# Mutations in an antibody Fv directed at a Pop8-like protein

The target is the ribonucleases P/MRP subunit Pop8-like domain-containing protein from Entelegynae.

Target sequence: MSEVYYTDNYYMDIRLDFGEQYGQTEIPMDVKKFKYAVFLALKTLHGDMGCSIPVDIFKYREKDRRAIIRIPSKQVTKVWSALTLFSLYDDLECTFKVYKATPVLSCLNLNSTMYNHKEQDKCMEE

Starting Fv, each chain numbered sequentially: VH: QVQLVQSGAEVKKPGASVKVSCKASGYIFTRYDIHWVRQAPGQGLEWMGYIDTDDGDTKYNEKFKGKATMTSDTSASTAYMELSSLRSDDTAVYYCARLASATYSSRAYWGQGTTVTVSS VL: DIVMTQSPSTLSASVGDRVTITCKASQSVDKYLAWYQQKPGKAPKLLISDAKYLQSGVPSRFSGSGSGTEFTLTISSLQPDDFATYFCQQYYSDPPTFGQGTKLEIK

Predicted starting complex, target first:
Amino acid sequence: MSEVYYTDNYYMDIRLDFGEQYGQTEIPMDVKKFKYAVFLALKTLHGDMGCSIPVDIFKYREKDRRAIIRIPSKQVTKVWSALTLFSLYDDLECTFKVYKATPVLSCLNLNSTMYNHKEQDKCMEE
Amino acid sequence: QVQLVQSGAEVKKPGASVKVSCKASGYIFTRYDIHWVRQAPGQGLEWMGYIDTDDGDTKYNEKFKGKATMTSDTSASTAYMELSSLRSDDTAVYYCARLASATYSSRAYWGQGTTVTVSS
Amino acid sequence: DIVMTQSPSTLSASVGDRVTITCKASQSVDKYLAWYQQKPGKAPKLLISDAKYLQSGVPSRFSGSGSGTEFTLTISSLQPDDFATYFCQQYYSDPPTFGQGTKLEIK
């Protein structure tokens, strides 16, 4: 007997912005570093409890640091608040923007053609 | 503003031990590992190991296992490296550094270095 | 361990010259390569991360390129302040490893 865990997830559309004072400097941020920024946000606000919240990066566009992340449904409020309050990454001032959060199954199953895993994993950039 | 400030130069006799400190400021100490790097006179840079400043876990270059011991004090934002059973070929400049990593950071910061001289 | 090999070991050049230093990895390090400048008695200073991204405060005459196993550092018009030793360092996998260095000397 096992539960189907993917029915208990939320997807969040988010972007990480850096301050305008850095406009002349390129800030490299691949998906590994973006995931680390999300982890830091959770740890900063929620401590060890935040560290245990699983976050998957489902789609990432490096050019503008925009992602769709997957998180447990029961943790949406904790994740949203942590992202909103996060302001410093890699010694750079920053802000997460949260555009929307949607239930896992209804979004994924209805829009499976939009989530080409091969293309999403490689082509989060324009 | 990110600074790593190391303890001063040391002159030691063979067989002694030395403990070098590395005080971090200007960032959240537990967010990034502290690496130790050796540079013998006239030589290149040699990685010695790191300490995870959050949980205290260490990883050593095999060459320095048993020679170096890395610790940290999170309340003081300070990393330490102790060298034991010093020999003349341990004479070098020892740096602490926050290095770039594939996962965590594209930035690096180095302490000013601590010269350890081992002579009779 | 990934071996990083720099060439040349020593480079003599004049102010105004364009110089190129090469770093080769024994296996792919993707883009995870840093370039450092080190002056005598000083700690290394990070110039470029992720093969091509110039750090804040580093003059635009410095540029980096490459991926995988072969990387270059270029100084487009050499200035007196640029005479130093240059190191590459990979951070694709543990342990991080450094090139042996390239000493850039005034001709």

All structures and binding outcomes described here are computed predictions, not experimental measurements.

## Design 1

The heavy chain receives tyrosine in place of Arg31 and glycine in place of Thr103. Arg31 rests against target Leu40 and hydrogen-bonds to Thr44 and the Leu88 backbone, while Thr103 only grazes the target. Carrying both mutations, the binder is predicted to bind less well than the starting design, which remains the current lead. No reliable pose emerges, though losing the arginine's hydrogen bonds may contribute.

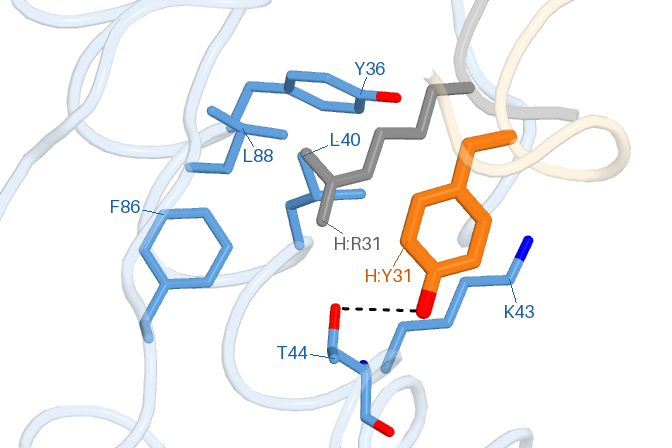
Tyrosine (orange) in place of heavy Arg31 (gray), with target Tyr36, Leu40, Thr44 and Leu88 among the residues in blue. The close-ups each come from a single predicted structure, whose polar contacts are dashed; only those that persist from model to model count as bonds in the text.

## Design 2

Histidine stands in place of heavy Tyr32, which skims target Asp90, and tyrosine in place of heavy Ala102, whose backbone hydrogen-bonds to target Lys33. If these mutations are introduced, the predicted verdict is a large improvement, and this design becomes the current lead.

His32 settles against target Asp90, while Tyr102 lies along target Lys32 and bonds to it through its own backbone. Heavy Tyr104 gains contacts with target Leu40, Tyr89 and Asp90. An aromatic ring suits lysine's long aliphatic stem and may seat the whole CDR-H3 loop better, although neither mutation is tested alone.

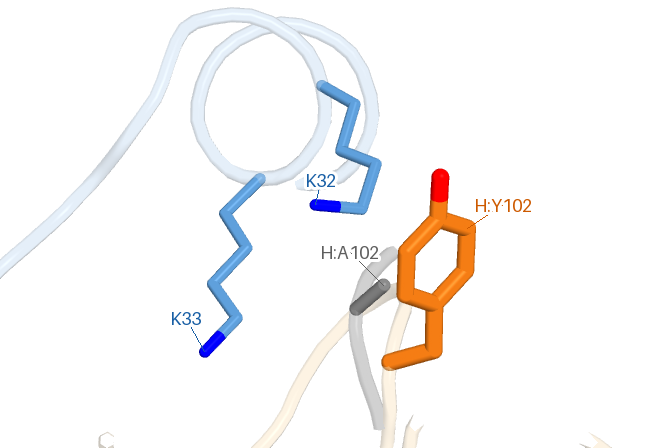
Tyrosine in place of heavy Ala102, with target Lys32 and Lys33.

## Design 3

The heavy chain takes asparagine in place of Gly26, which has no stable contact, and tyrosine in place of Arg98, which forms salt bridges with target Asp90 and Asp91. Introduced into the current lead, the pair is a large setback for predicted binding and is dropped. The pose is uncertain, plausibly because tyrosine cannot balance two carboxylates.

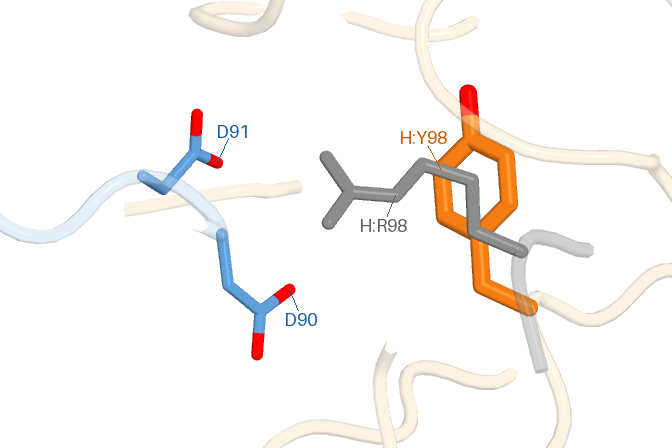
Tyrosine in place of heavy Arg98, with target Asp90 and Asp91.

## Design 4

Proline appears in place of heavy Thr103, which brushes target Lys32, Lys33 and Tyr36, and valine in place of light Tyr53, which leans on target Pro28. Within the binder, these changes leave predicted affinity about the same, so the current lead stands. Pro103 packs against both lysines and Val53 still meets Pro28. Heavy Tyr102 gains contacts but loses its backbone bond, and heavy His32 and Tyr104 lose some packing, so the effects may cancel.

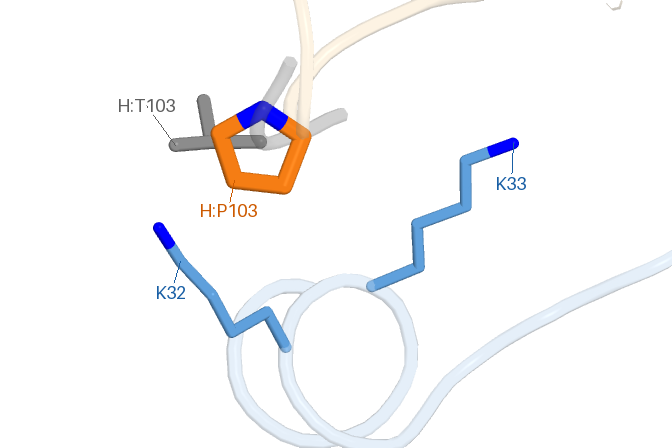
Proline in place of heavy Thr103, with target Lys32 and Lys33.

## Design 5

The heavy chain has phenylalanine in place of Tyr27, which just reaches target Asp91, and asparagine in place of Asp55, which makes no lasting contact. Carrying these, the binder improves on the current lead in predicted binding and replaces it. Neither new residue gains a contact, while heavy Thr103 closes onto target Tyr36 and heavy His32 eases off target Asp90. These small shifts do not clearly explain the gain.

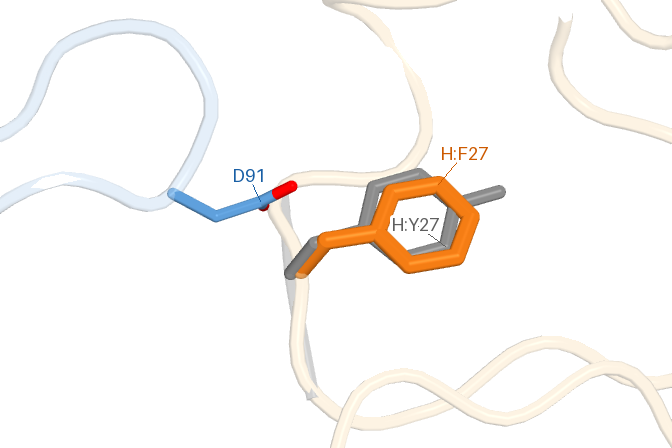
Phenylalanine in place of heavy Tyr27, with target Asp91.

## Design 6

Glutamine enters in place of heavy Thr103, which rests on target Tyr36, and asparagine in place of heavy Ser105, which hydrogen-bonds to target Asp90. If both are introduced, the computed verdict is severe impairment, and neither is kept. The new residues only skim the target, and heavy Ser106 loses its bond to target Lys33. The loop may lack room for the longer amides.

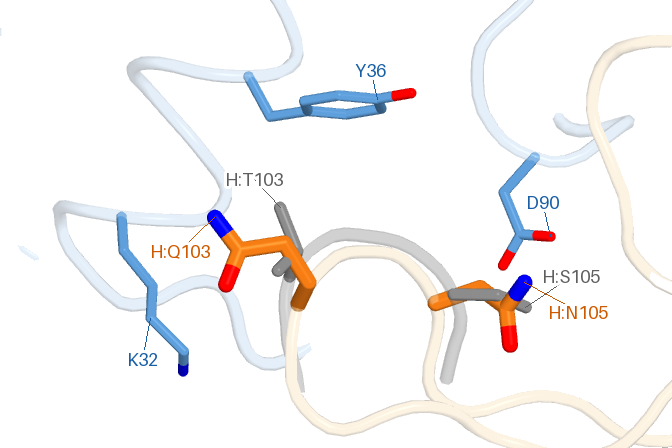
Glutamine and asparagine in place of heavy Thr103 and Ser105, with target Lys32, Tyr36 and Asp90.

## Design 7

The heavy chain receives glutamate in place of Ser106, which hydrogen-bonds to target Lys33 and Asp90, and serine in place of Tyr109, which grazes target Asp91. Introduced together, they are a major setback for modelled binding and are discarded. No dependable pose results; glutamate might attract Lys33, but could also crowd and repel Asp90.

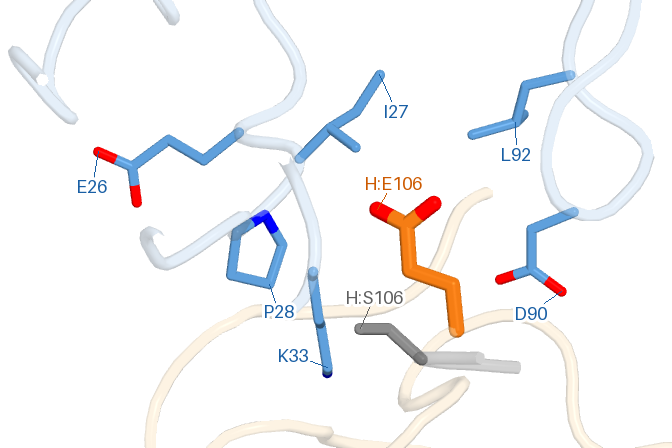
Glutamate in place of heavy Ser106, overlaid on the earlier pose, with target Pro28, Lys33 and Asp90.

## Design 8

Arginine stands in place of heavy His32, which lightly touches target Asp90 and Asp91, and glutamate in place of light Tyr32, which hydrogen-bonds to target Asp30 and Lys32 and packs against the latter. These changes sharply decrease predicted affinity, and the current lead stays.

Salt bridges form from Arg32 to target Asp90 and from Glu32 to target Lys32 and Lys33. However, Glu32 also lies near target Asp30, light Lys31 approaches both target lysines, and heavy Ser106 loses its hydrogen bonds. On this surface of mixed charge, repulsion and lost bonds probably outweigh the new bridges.

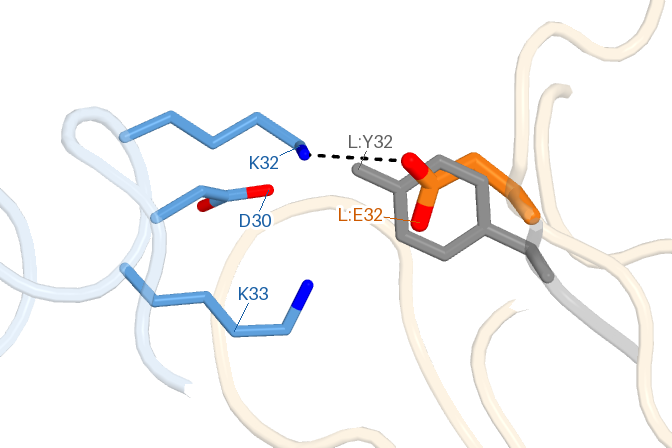
Glutamate in place of light Tyr32, with target Asp30, Lys32 and Lys33.

## Design 9

The heavy chain takes serine in place of Asp54, the salt-bridge partner of target Lys43, and histidine in place of Arg107, which bonds to the target's Asp90 backbone and pairs with Asp91. Carrying both, the binder is predicted to bind far less well than the current lead, which is retained. The pose is unresolved, perhaps because two ion pairs are removed at once.

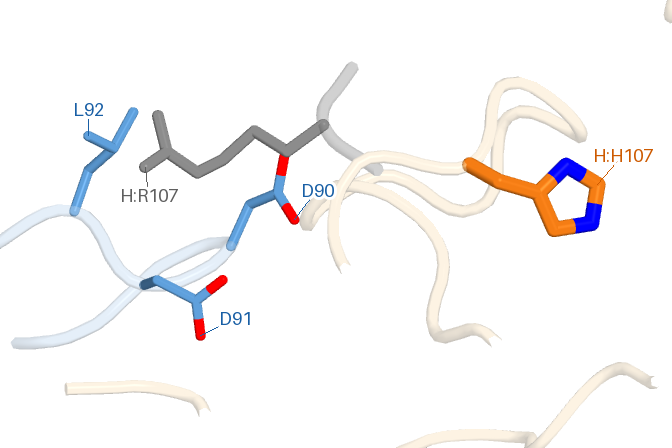
Histidine in place of heavy Arg107, overlaid on the earlier pose, with target Asp90, Asp91 and Leu92.

## Design 10

Glycine appears in place of heavy Asp54, which pairs with target Lys43, and isoleucine in place of heavy Tyr102, which lies against target Lys32. If these are introduced, the expected verdict is impaired binding, so both are dropped. The salt bridge disappears, and the Ile102 backbone bonds to target Lys33, as alanine's does in the starting design. Heavy Thr103 and Ser106 lose contacts, suggesting that the tyrosine ring helps position the loop.

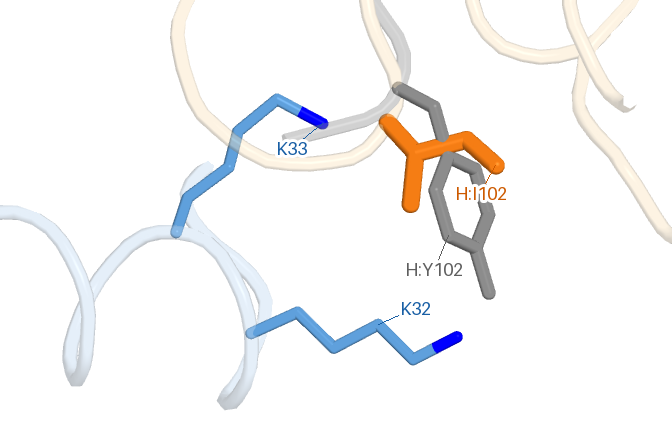
Isoleucine in place of heavy Tyr102, with target Lys32 and Lys33.

## Design 11

The heavy chain has tryptophan in place of Arg98, which bridges target Asp90 and Asp91, and glutamine in place of Thr103, which contacts target Tyr36. Introduced into the current lead, the pair is a severe setback for predicted binding and is not retained. No pose is trustworthy. As in design 3, an aromatic ring probably cannot replace the charge, though Gln103 may also contribute.

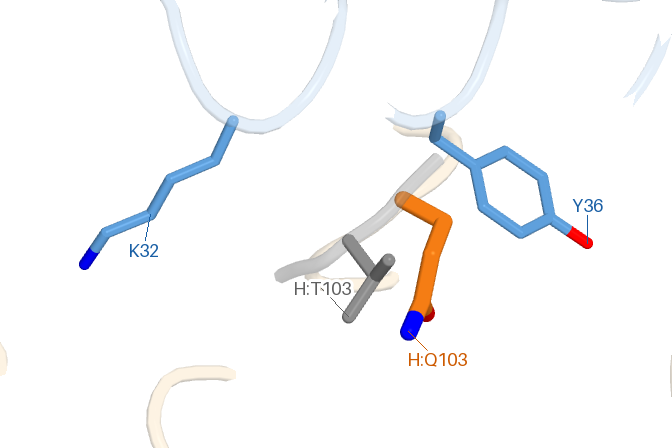
Glutamine in place of heavy Thr103, with target Lys32 and Tyr36.

## Design 12

Tyrosine returns in place of heavy Phe27, which skims target Asp91, alongside glutamine in place of heavy Ser105, which hydrogen-bonds to target Asp90. Within the binder, these changes greatly decrease predicted affinity and are set aside. The complex cannot be placed reliably. Because earlier leads accommodate Tyr27, crowding by Gln105 is the likelier, though unproven, cause.

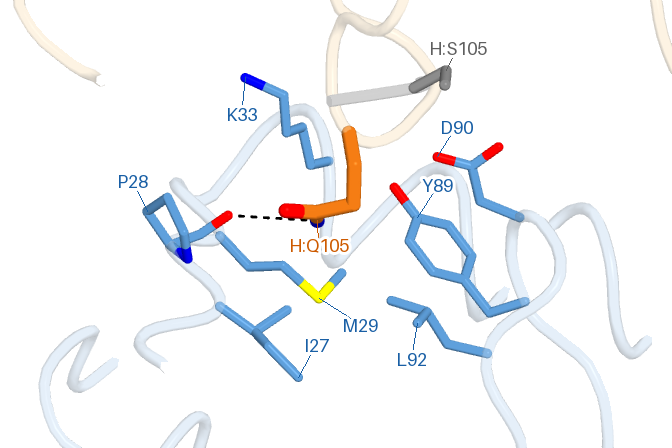
Glutamine in place of heavy Ser105, with target Lys33, Tyr89, Asp90 and neighbouring residues.

## Design 13

Lysine enters in place of heavy Ser106, which bonds to target Lys33 and Asp90, and threonine in place of light Leu54, which has no persistent contact. Carrying these, the binder falls far below the current lead in predicted binding and is discarded. The pose is again uncertain. Designs with either charge at heavy position 106 fare poorly, which suggests a limit on size.

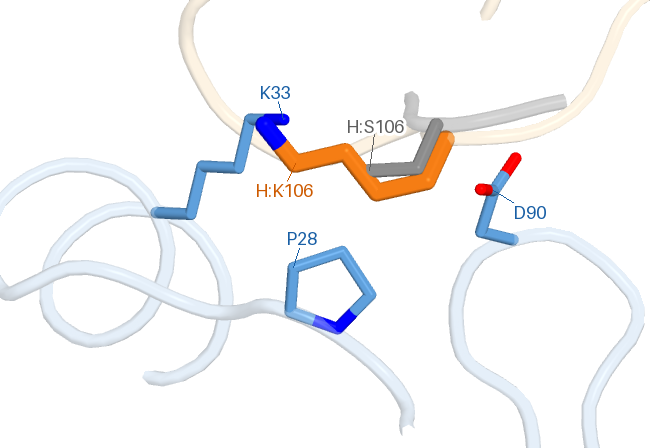
Lysine in place of heavy Ser106, overlaid on the earlier pose, with target Pro28, Lys33 and Asp90.

## Design 14

Arginine stands in place of heavy Gly26, which brushes target Asp91, and phenylalanine in place of light Tyr32, which hydrogen-bonds to target Asp30 and Lys32. If both are introduced, the predicted verdict is impairment, and the current lead holds. Arg26 remains peripheral, Phe32 makes only faint contact, and heavy Arg107 loses its bridge to target Asp91. The missing hydroxyl probably matters, since a bare ring cannot supply its hydrogen bonds.

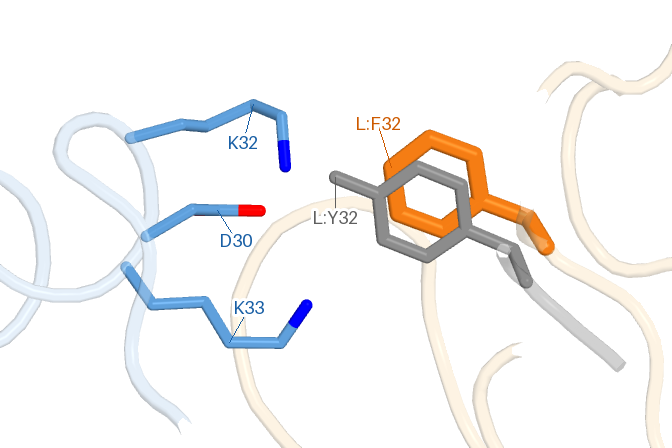
Phenylalanine in place of light Tyr32, with target Asp30, Lys32 and Lys33.

## Design 15

Leucine appears in place of heavy Arg31, which engages target Leu40, Thr44 and Leu88, and isoleucine in place of light Val29, which has no stable contact. Introduced together, they are a large setback for computed binding and are not kept. The Fv adopts a different pose, with Leu31 against target Tyr89 and Asp90. Together with design 1, this suggests that arginine's reach and hydrogen bonds help orient the binder.

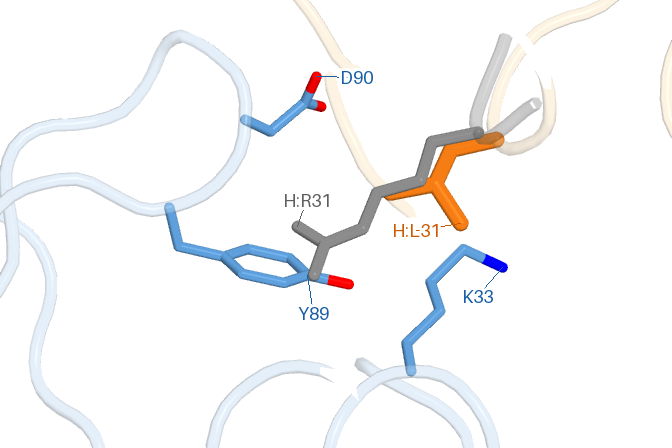
Leucine in place of heavy Arg31, with the old binder overlaid on the new pose beside target Lys33, Tyr89 and Asp90.

## The resulting Fv and the target's preferences

The best overall is design 5, predicted to bind far better than the start through a confidently modelled interface. It carries heavy Phe27, His32, Asn55 and Tyr102.

Final Fv: VH: QVQLVQSGAEVKKPGASVKVSCKASGFIFTRHDIHWVRQAPGQGLEWMGYIDTDNGDTKYNEKFKGKATMTSDTSASTAYMELSSLRSDDTAVYYCARLASYTYSSRAYWGQGTTVTVSS VL: DIVMTQSPSTLSASVGDRVTITCKASQSVDKYLAWYQQKPGKAPKLLISDAKYLQSGVPSRFSGSGSGTEFTLTISSLQPDDFATYFCQQYYSDPPTFGQGTKLEIK

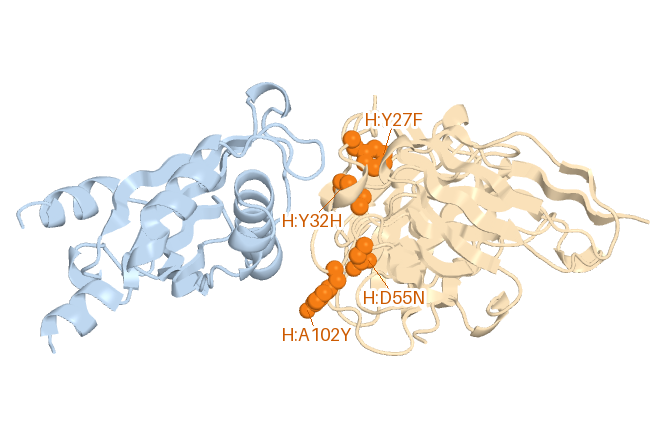
The final complex, with the target pale blue, the binder pale orange and side chains that differ from the start as orange spheres.

The predictions favor arginines at heavy 98 and 107 against target Asp90 and Asp91, supported by small hydrogen-bonding serines at heavy 105 and 106. Along the target's helical face, they favor heavy Arg31 at Leu40 and Thr44, heavy Asp54 opposite Lys43, heavy Tyr102 on Lys32, and heavy Tyr104, never varied, on Tyr36 and Leu40. Heavy position 103 appears to suit a compact threonine or proline. In the light chain, Tyr32 offers an uncharged hydroxyl to target Asp30 and Lys32, while light Lys31 and Asp50 pair with target Asp30 and Lys33, respectively.

Because the mutations come in pairs, these preferences remain inferences. The predictions argue against removing the anchoring arginines, enlarging the two serines, or exchanging light Tyr32 for an acid or a ring without its hydroxyl.